# Fitting an antibody Fv to a DUF4296 domain-containing protein

The surface this antibody covers on its target, a DUF4296 domain-containing protein from a Bacteroidales bacterium, is mostly helical. The light chain lies across hydrophobic patches bordered by polar side chains, while the heavy chain meets the end of a helix. All structures and effects described here come from computational prediction, not measurement.

Target sequence: MKNVLLIIVLFSFLSCSKKETTNKDIIPKENLSEIIADIQKAQALVNLKKDSNMTVRNLRLTDYNKEILKKHNVSEDKYNKSIDFYSSNQKEFSILLEMVSKKLK

Starting Fv: VH: EVQLQESGPSLVKPSQTLSLTCSVTGDSITDYFQSWIRKFPGNKLEYMGYIPYEDSEFYHPSLKSRISITRDTSKNQYYLQLNSVTTEDTATYYCARGFGSYWGQGTSVTVSS VL: DIVLTQSPATLSVTPGDSVSLSCRASQSVLFLVHWYQQKSHESPRLLIKYATFLGSGIPSRFSGSGSGTDFTLSINSVETEDFGMYFCQQGVQYPYTFGGGTKLEIK

In silico complex, binder last:
């Protein structure tokens, strides 16, 4: 709830004239929200298994992230570039985060 | 290889305007948002503001009345102006791409009479 | 403004040790945390973006985890070139803020 309000406040600082078009270098919001949600779910599962030390747990998470990106046929560079792209437009970023939130329930 | 380089004065008197230039090579500044970040004595970092690839600047609220970030895409440069400086503006100033994917070398600026 | 609290302020270790650095946010920042390393007389270098992704050219001994308010940077088997300052940054709410830093030093 507080995070939703903070995101709304962030929108008041943006020029919202940027038109979003599909580009080969940018993952569409729907697909990107699926990838983000998968990564967040994988991290939650790793955190529930408290039978490993921190270093081993972090190495497993790195491996899961790589496998999730392979499943979605995207490179790490494309994933990171896409998040940077949407995060520079706070209105579009709030839409993306809302999509992720819905996929996490 | 993307490189950022700050240039400008190292000493500015109180009440004057600090003007810095960031020169970018290896990539176009129109493809990413460009930012200014400063580091105070004591290792405190402050994200001063940014200009998106469209010309709509965003500034730290505490600086909003005296900061201006602009760019010249034909020179692949962007600029910081900070008006009415005080000794509290003494810092190392960095230009950076985005949140900080690439950083310039930094330029040390001292504000003193 | 979102406050990021890093702990410990200083961490003294021997090369070969594995360590974890903490960043805690005053409110949820979701997954939008970045980690930077700054060695003496150098500019900051991106280590981790979006909580868990290695920056370009960063060794795999670095890793990041966390979401919400609690984030961790881990270094598996510290090397001598790893000593220096480490900062976290949040990217969810303007103005974007940094933590106060953790100094990693030789024991």
């Amino acid at each position: 709830m507080k995070n939703v309000l903070l995101i709304i406040v962030l929108f008041s600082f943006l020029s919202c004239s940027k038109k979003e078009t599909t580009n080969k270098d940018i993952i569409p919001k729907e697909n990107l929200s699926e990838i983000i949600a998968d990564i967040q779910k994988a991290q939650a599962l790793v955190n529930l298994k408290k039978d490993s030390n921190m270093t081993v747990r972090n190495l497993r998470l790195t491996d899961y992230n790589k496998e999730i990106l392979k499943k979605h046929n995207v490179s790490e560079d494309k994933y990171n570039k896409s998040i940077d792209f949407y995060s520079s437009n706070q209105k579009e970023f709030s839409i993306l985060l809302e999509m992720v939130s819905k996929k996490l329930k | 290889e993307v490189q950022l380089q700050e240039s400008g004065p190292s000493l500015v008197k109180p009440s004057q305007t600090l003007s810095l230039t960031c020169s970018v090579t290896g990539d176009s500044i129109t493809d990413y948002f460009q930012s200014w970040i400063r580091k105070f004595p004591g290792n405190k970092l402050e994200y001063m503001g940014y200009i998106p690839y469209e010309d709509s600047e965003f500034y730290h609220p505490s600086l909003k009345s005296r900061i201006s970030i602009t760019r010249d895409t034909s020179k692949n440069q962007y600029y910081l102006q900070l008006n009415s400086v005080t000794t509290e503006d003494t810092a190392t100033y960095y230009c950076a791409r985005g949140f900080g994917s690439y950083w310039g070398q930094g330029t040390s600026v001292t504000v003193s009479s | 403004d979102i406050v990021l609290t890093q702990s410990p302020a200083t961490l003294s270790v021997t090369p070969g040790d594995s360590v974890s650095l903490s960043c805690r946010a005053s409110q949820s920042v979701l997954f939008l945390v970045h980690w930077y390393q700054q060695k003496s007389h150098e500019s900051p270098r991106l280590l981790i973006k979006y909580a868990t992704f290695l920056g370009s050219g960063i060794p795999s001994r670095f890793s990041g985890s966390g979401s919400g308010t609690d984030f961790t940077l881990s270094i598996n088997s510290v090397e001598t070139e790893d000593f220096g300052m480490y900062f976290c940054q949040q990217g969810v709410q303007y103005p974007y803020t940094f933590g106060g830093g953790t100094k990693l030093e030789i024991k």

Numbering is sequential along each chain, not by an antibody scheme. Each round alters the current lead, initially the starting Fv, and swaps carry forward only when they improve on it.

## Round 1

The heavy-chain Y50T + Y53E + F58I and light-chain T52L variant, modelled with the target, is seemingly a weaker binder. Its placement is uncertain. Possible costs are heavy-chain Tyr53's packing against target Phe85 and light-chain Thr52's hydrogen bond to target Asn65, which a leucine side chain cannot make.

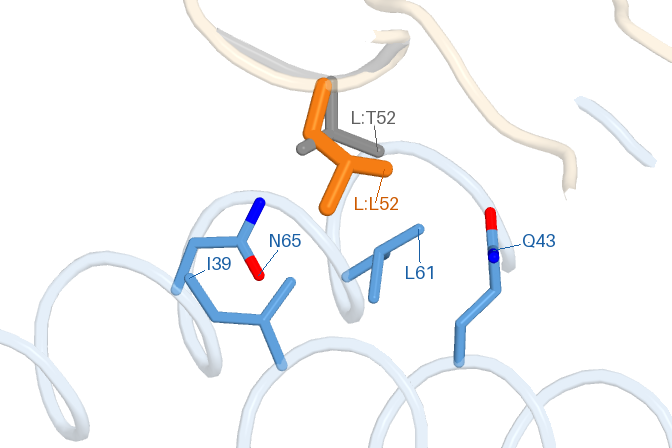
Light-chain T52L near target Leu61 and Asn65, with the old side chain gray, the new one orange and target residues blue. These views use one predicted model apiece and draw its polar contacts as dashes; the text counts only contacts that most of the models share.

## Round 2

For light-chain S28K + L30S + F31D + F53W, the interface is predicted to bind worse. No reliable arrangement emerges. In the current lead, light-chain Leu30 and Phe31 cover target Leu97, a greasy surface probably unsuited to serine or aspartate. Tryptophan may also crowd light-chain Phe53's site beside target Leu69 and Tyr79.

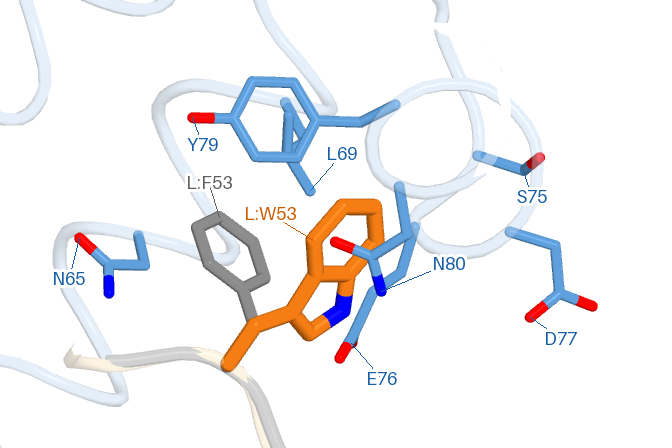
Light-chain F53W among target Asn65, Leu69, Glu76 and Tyr79.

## Round 3

Engineered into the current lead, heavy-chain Y32H and light-chain S28L + T52G + V92N roughly preserve predicted binding. Heavy-chain residue 32 leaves target Lys81, and the glycine gives up packing on target Leu61 and the bond to Asn65. New contacts, including light-chain Phe31 against target Ile83, may compensate.

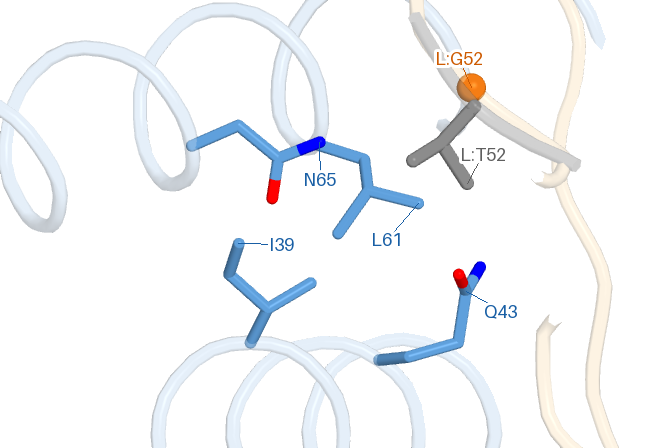
Light-chain T52G beside target Leu61 and Asn65.

## Round 4

Versus the current lead, light-chain L30N + T52M + F53I + L54P is expected to bind worse. The model cannot place it with confidence. Light-chain Phe53 ordinarily reaches target Ile39, Asn65, Leu69, Glu76 and Tyr79, a span the smaller isoleucine may not fill, while proline could distort the loop.

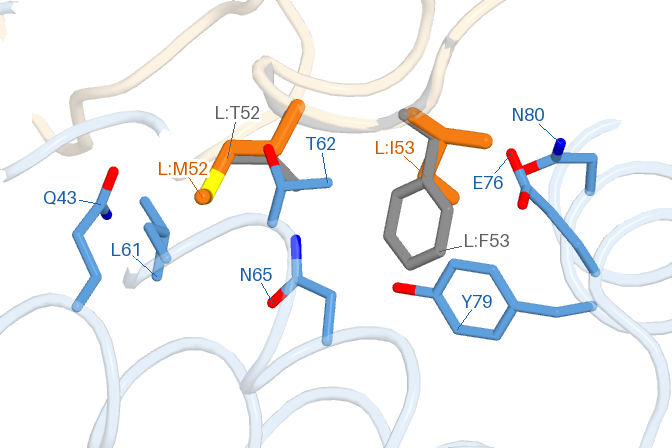
Light-chain F53I + T52M near target Leu61, Asn65, Glu76 and Tyr79.

## Round 5

The light-chain S28L + F31T variant appears weaker in the modelled complex, whose geometry is doubtful. Light-chain Ser28 has no stable contact, and its leucine swap is tolerated in round 3. Suspicion therefore falls on losing the Phe31 ring, which rests against target Ile36, Gln40 and Leu97.

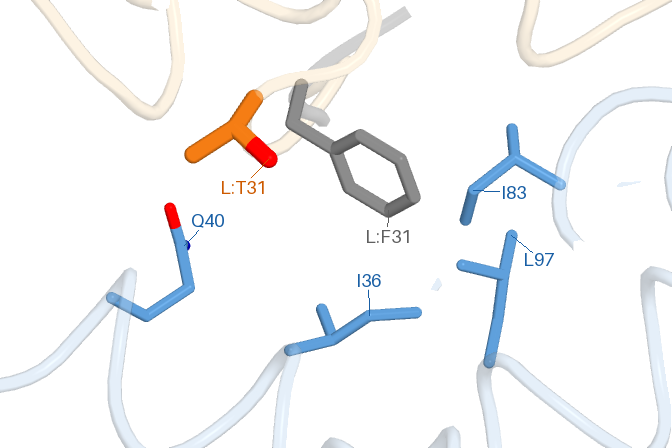
Light-chain F31T facing target Ile36, Gln40, Ile83 and Leu97.

## Round 6

For heavy-chain E54D + S56D + E57T + F58D, computed binding is essentially unchanged. None of the original CDR-H2 residues holds the target steadily, and heavy-chain Asp54 and Asp58 only graze target Asn89 and Gln90, respectively. This edge apparently accepts polar groups without rewarding them.

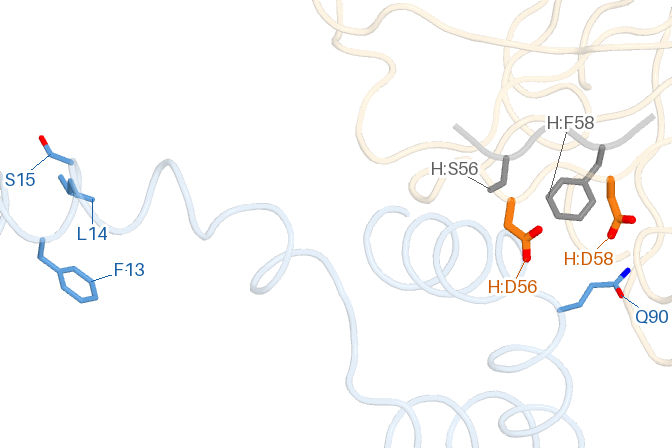
Heavy-chain F58D + S56D with target Phe13, Leu14, Ser15 and Gln90.

## Round 7

Built into the current lead, light-chain F31Y + Y96I loosens predicted binding and leaves the docking uncertain. The first swap adds a hydroxyl to a ring lying against hydrophobic target Ile36 and Leu97. The second removes the tyrosine that hydrogen-bonds to target Gln90. Either could contribute.

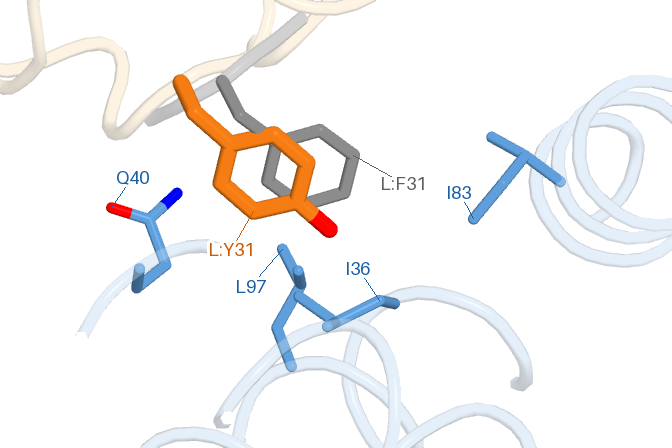
Light-chain F31Y beside target Ile36, Gln40, Ile83 and Leu97.

## Round 8

Compared with the current lead, heavy-chain F58N with light-chain L54R is predicted to bind about equally well. The asparagine, like the phenylalanine before it, finds no lasting partner. The arginine merely brushes target Thr62 and Glu76: a nearby opposite charge does not guarantee a salt bridge.

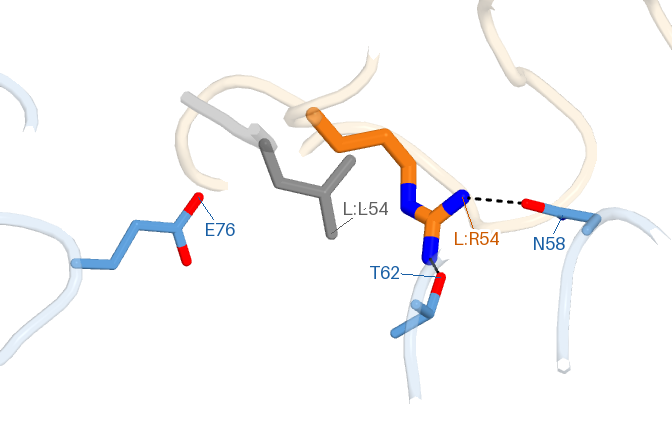
Light-chain L54R near target Asn58, Thr62 and Glu76.

## Round 9

The heavy-chain S56Y and light-chain L54W variant is, as modelled, a weaker binder with no dependable placement. Heavy-chain Ser56 has no steady contact, and light-chain Leu54 only skims target Glu76, so the contacts do not explain the decline.

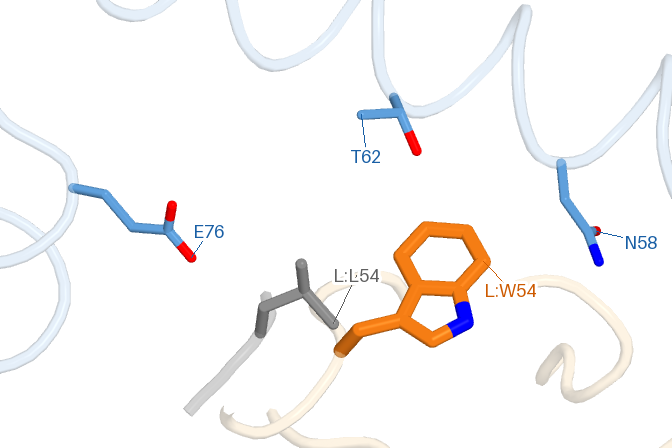
Light-chain L54W near target Asn58, Thr62 and Glu76.

## Round 10

For light-chain S28P + Y96N, the interface is expected to bind much as before. The Fv shifts, and light-chain residue 96 loses its hydrogen bond to target Gln90. That bond seems dispensable, making F31Y the likelier problem in round 7.

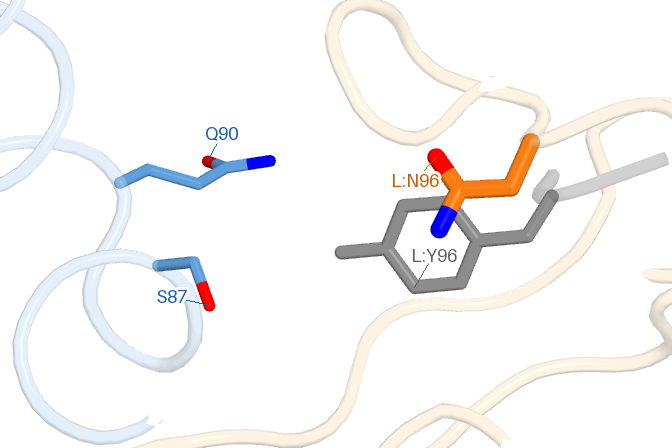
Light-chain Y96N with target Ser87 and Gln90.

## Round 11

Introduced into the current lead, light-chain L30M tightens predicted binding and is carried forward. Both leucine and methionine lie against target Leu97, but the longer, flexible methionine may fit that surface more comfortably. Elsewhere, heavy-chain Tyr53 gains packing on target Ser88, while light-chain Ser74 and Asn76 lose their contacts with target Asn58 and Thr55.

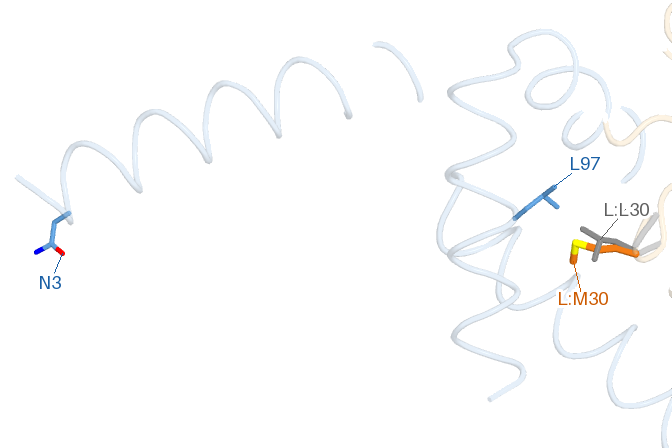
Light-chain L30M with target Asn3 and Leu97.

## Round 12

Versus the current lead, heavy-chain F33L + Y53R + F99P with light-chain V92F is predicted to bind better, and all are kept. Heavy-chain Arg53 retains tyrosine's packing on target Phe85 and Ser88, adding hydrogen bonds to their backbones and a salt bridge to target Glu92. Arginine plausibly suits this site because its stem can pack while its charged tip reaches polar partners.

Heavy-chain Leu33 gains a backbone hydrogen bond to target Ser88, and light-chain Phe92 settles on target Leu97, although heavy-chain residue 99 gives up target Ser87. No single swap can claim the gain.

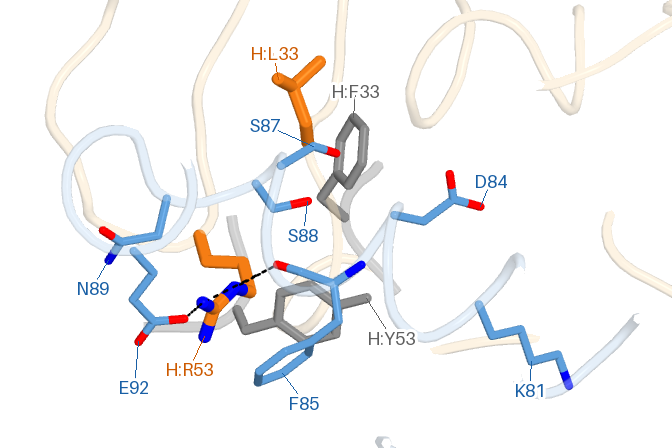
Heavy-chain Y53R + F33L around target Asp84, Phe85, Ser88 and Glu92.

## Round 13

Modelled in complex, the heavy-chain Y32H and light-chain Y50F variant seems a weaker binder. Light-chain Phe50 keeps its packing on target Asn80 and Ile83 but, lacking a hydroxyl, loses the hydrogen bonds to target Asp84. The histidine also loses contact with Asp84. Since Y32H is tolerated in round 3, albeit in another background, the missing hydroxyl is the likelier cause.

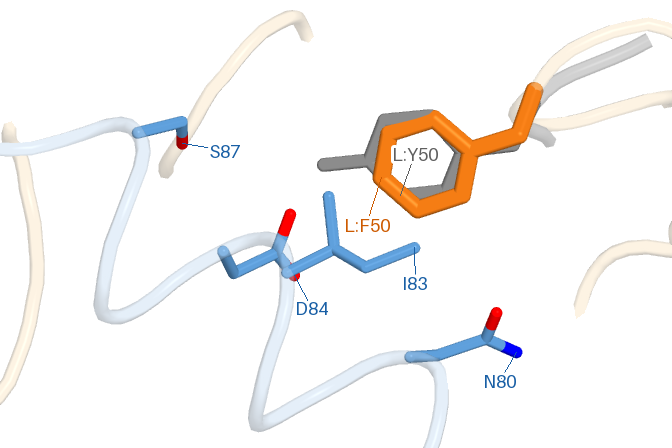
Light-chain Y50F beside target Asn80, Ile83, Asp84 and Ser87.

## Round 14

For heavy-chain D31Y with light-chain F31Y + L32V + Y50K, the computed interface binds far worse. Light-chain Lys50 forms no salt bridge to replace tyrosine's hydrogen bonds with target Asp84. The Fv shifts, and light-chain bonds to target Asn65 and Asn58 also disappear. New packing by heavy-chain Tyr31 on target Thr21, Thr22 and Phe85 evidently cannot compensate.

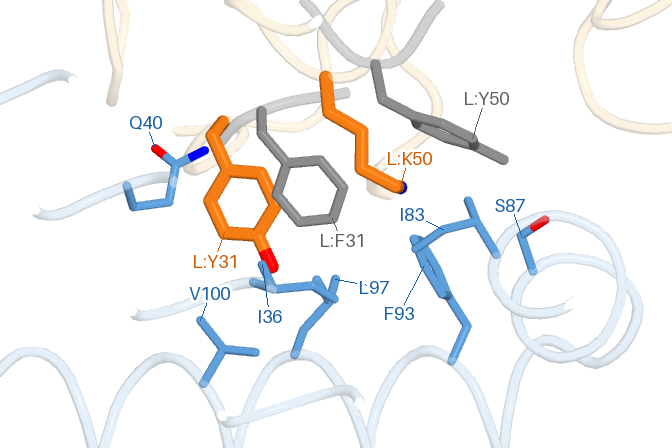
Light-chain F31Y + Y50K among target Ile36, Ile83, Phe93 and Leu97.

## Round 15

Placed in the current lead, heavy-chain R53D greatly loosens predicted binding. Aspartate keeps none of arginine's contacts with target Phe85, Ser88 and Glu92, and some light-chain contacts go too. It is probably too short, and may be repelled by Glu92. This lone swap isolates the position's importance and casts suspicion on the acidic Y53E of round 1.

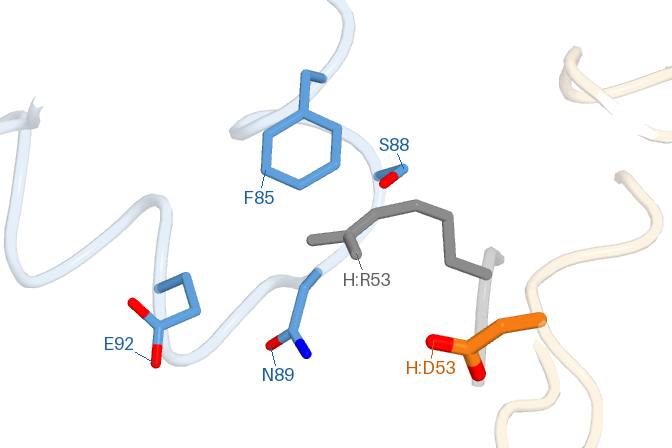
Heavy-chain R53D facing target Phe85, Ser88, Asn89 and Glu92.

## Round 16

Against the current lead, heavy-chain S101Y with light-chain F31Y is expected to bind far worse, and no trustworthy pose results. Tyrosine may crowd the spot where heavy-chain Ser101 grazes target Asp84, or the new light-chain hydroxyl may suit the hydrophobic patch poorly. Every variant containing F31Y fares worse, though none tests it alone.

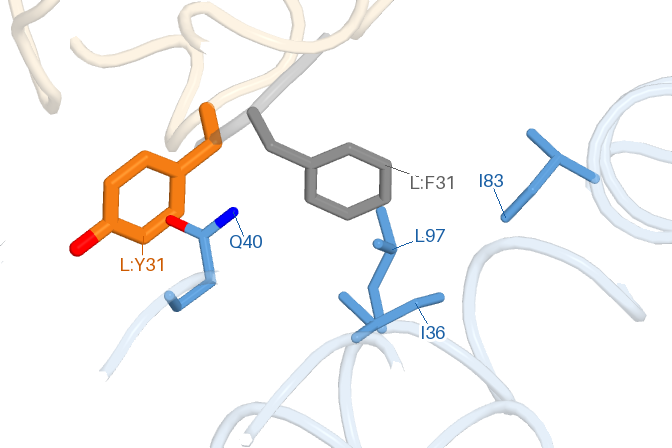
Light-chain F31Y among target Ile36, Gln40, Ile83 and Leu97.

## Round 17

The heavy-chain D31L and light-chain L32I variant is seemingly no different as a binder when modelled. Light-chain Ile32 keeps leucine's packing on target Phe93 and Leu97, and heavy-chain residue 31 stays peripheral. Light-chain Met30 loses target Leu97 and Val100, perhaps offset by light-chain Tyr50 reaching target Phe93.

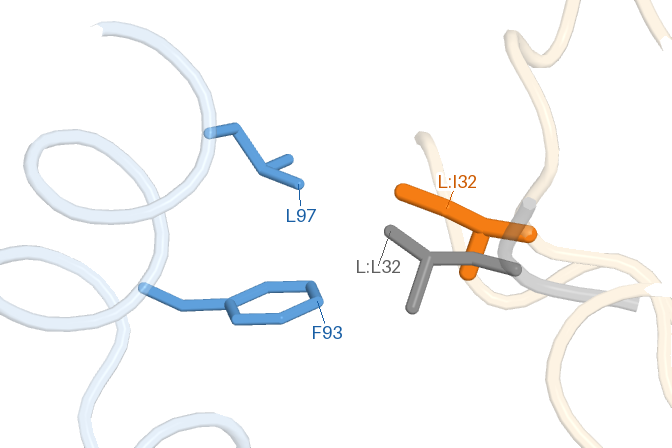
Light-chain L32I beside target Phe93 and Leu97.

## Round 18

For heavy-chain D31S + F58I, the interface is predicted to bind better, and both swaps are kept. Heavy-chain Ile58 rests on target Gln90, where phenylalanine has no steady hold, while Ser31 only brushes target Phe85. Heavy-chain Pro99 also gains packing on target Asp84. The added packing may explain the gain, but neither swap is isolated, and F58I also appears in the weaker variant of round 1.

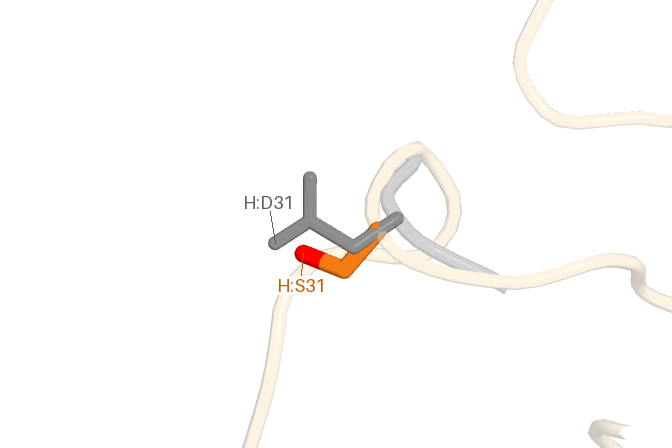
Heavy-chain D31S, with no target residue close enough to be drawn.

## What this target wants from a binder

The best design comes from round 18 and is predicted to bind far better than the start, with a confidently modelled interface. It carries heavy-chain D31S + F33L + Y53R + F58I + F99P and light-chain L30M + V92F.

Final Fv: VH: EVQLQESGPSLVKPSQTLSLTCSVTGDSITSYLQSWIRKFPGNKLEYMGYIPREDSEIYHPSLKSRISITRDTSKNQYYLQLNSVTTEDTATYYCARGPGSYWGQGTSVTVSS VL: DIVLTQSPATLSVTPGDSVSLSCRASQSVMFLVHWYQQKSHESPRLLIKYATFLGSGIPSRFSGSGSGTDFTLSINSVETEDFGMYFCQQGFQYPYTFGGGTKLEIK

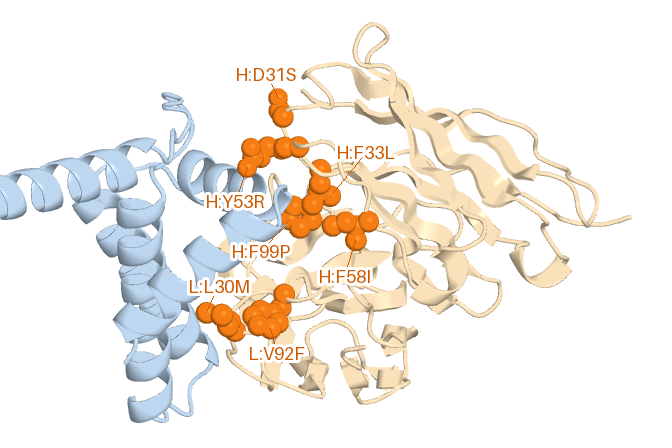
The final complex, with the target pale blue, the binder pale orange and side chains that differ from the start as orange spheres.

The predictions favor nonpolar cover over target Ile36, Phe93, Leu97 and Val100, supplied by light-chain Met30, Phe31, Phe92 and leucine or isoleucine at 32. Light-chain Phe53 covers another patch around target Ile39, Leu69 and Tyr79.

They also favor well-placed partners for the target's acids. Target Asp84 takes hydrogen bonds from light-chain Tyr50 and a salt bridge from light-chain Lys49. Target Glu92 pairs with the long, positive heavy-chain Arg53, while heavy-chain Leu33 and Ile58 provide aliphatic packing on target Ser88 and Gln90.

The clearest predicted liability is an acid at heavy-chain 53. Combined swaps also argue against polar replacements for light-chain Phe31, even tyrosine, against replacing light-chain Phe53, and against removing the hydroxyl of light-chain Tyr50.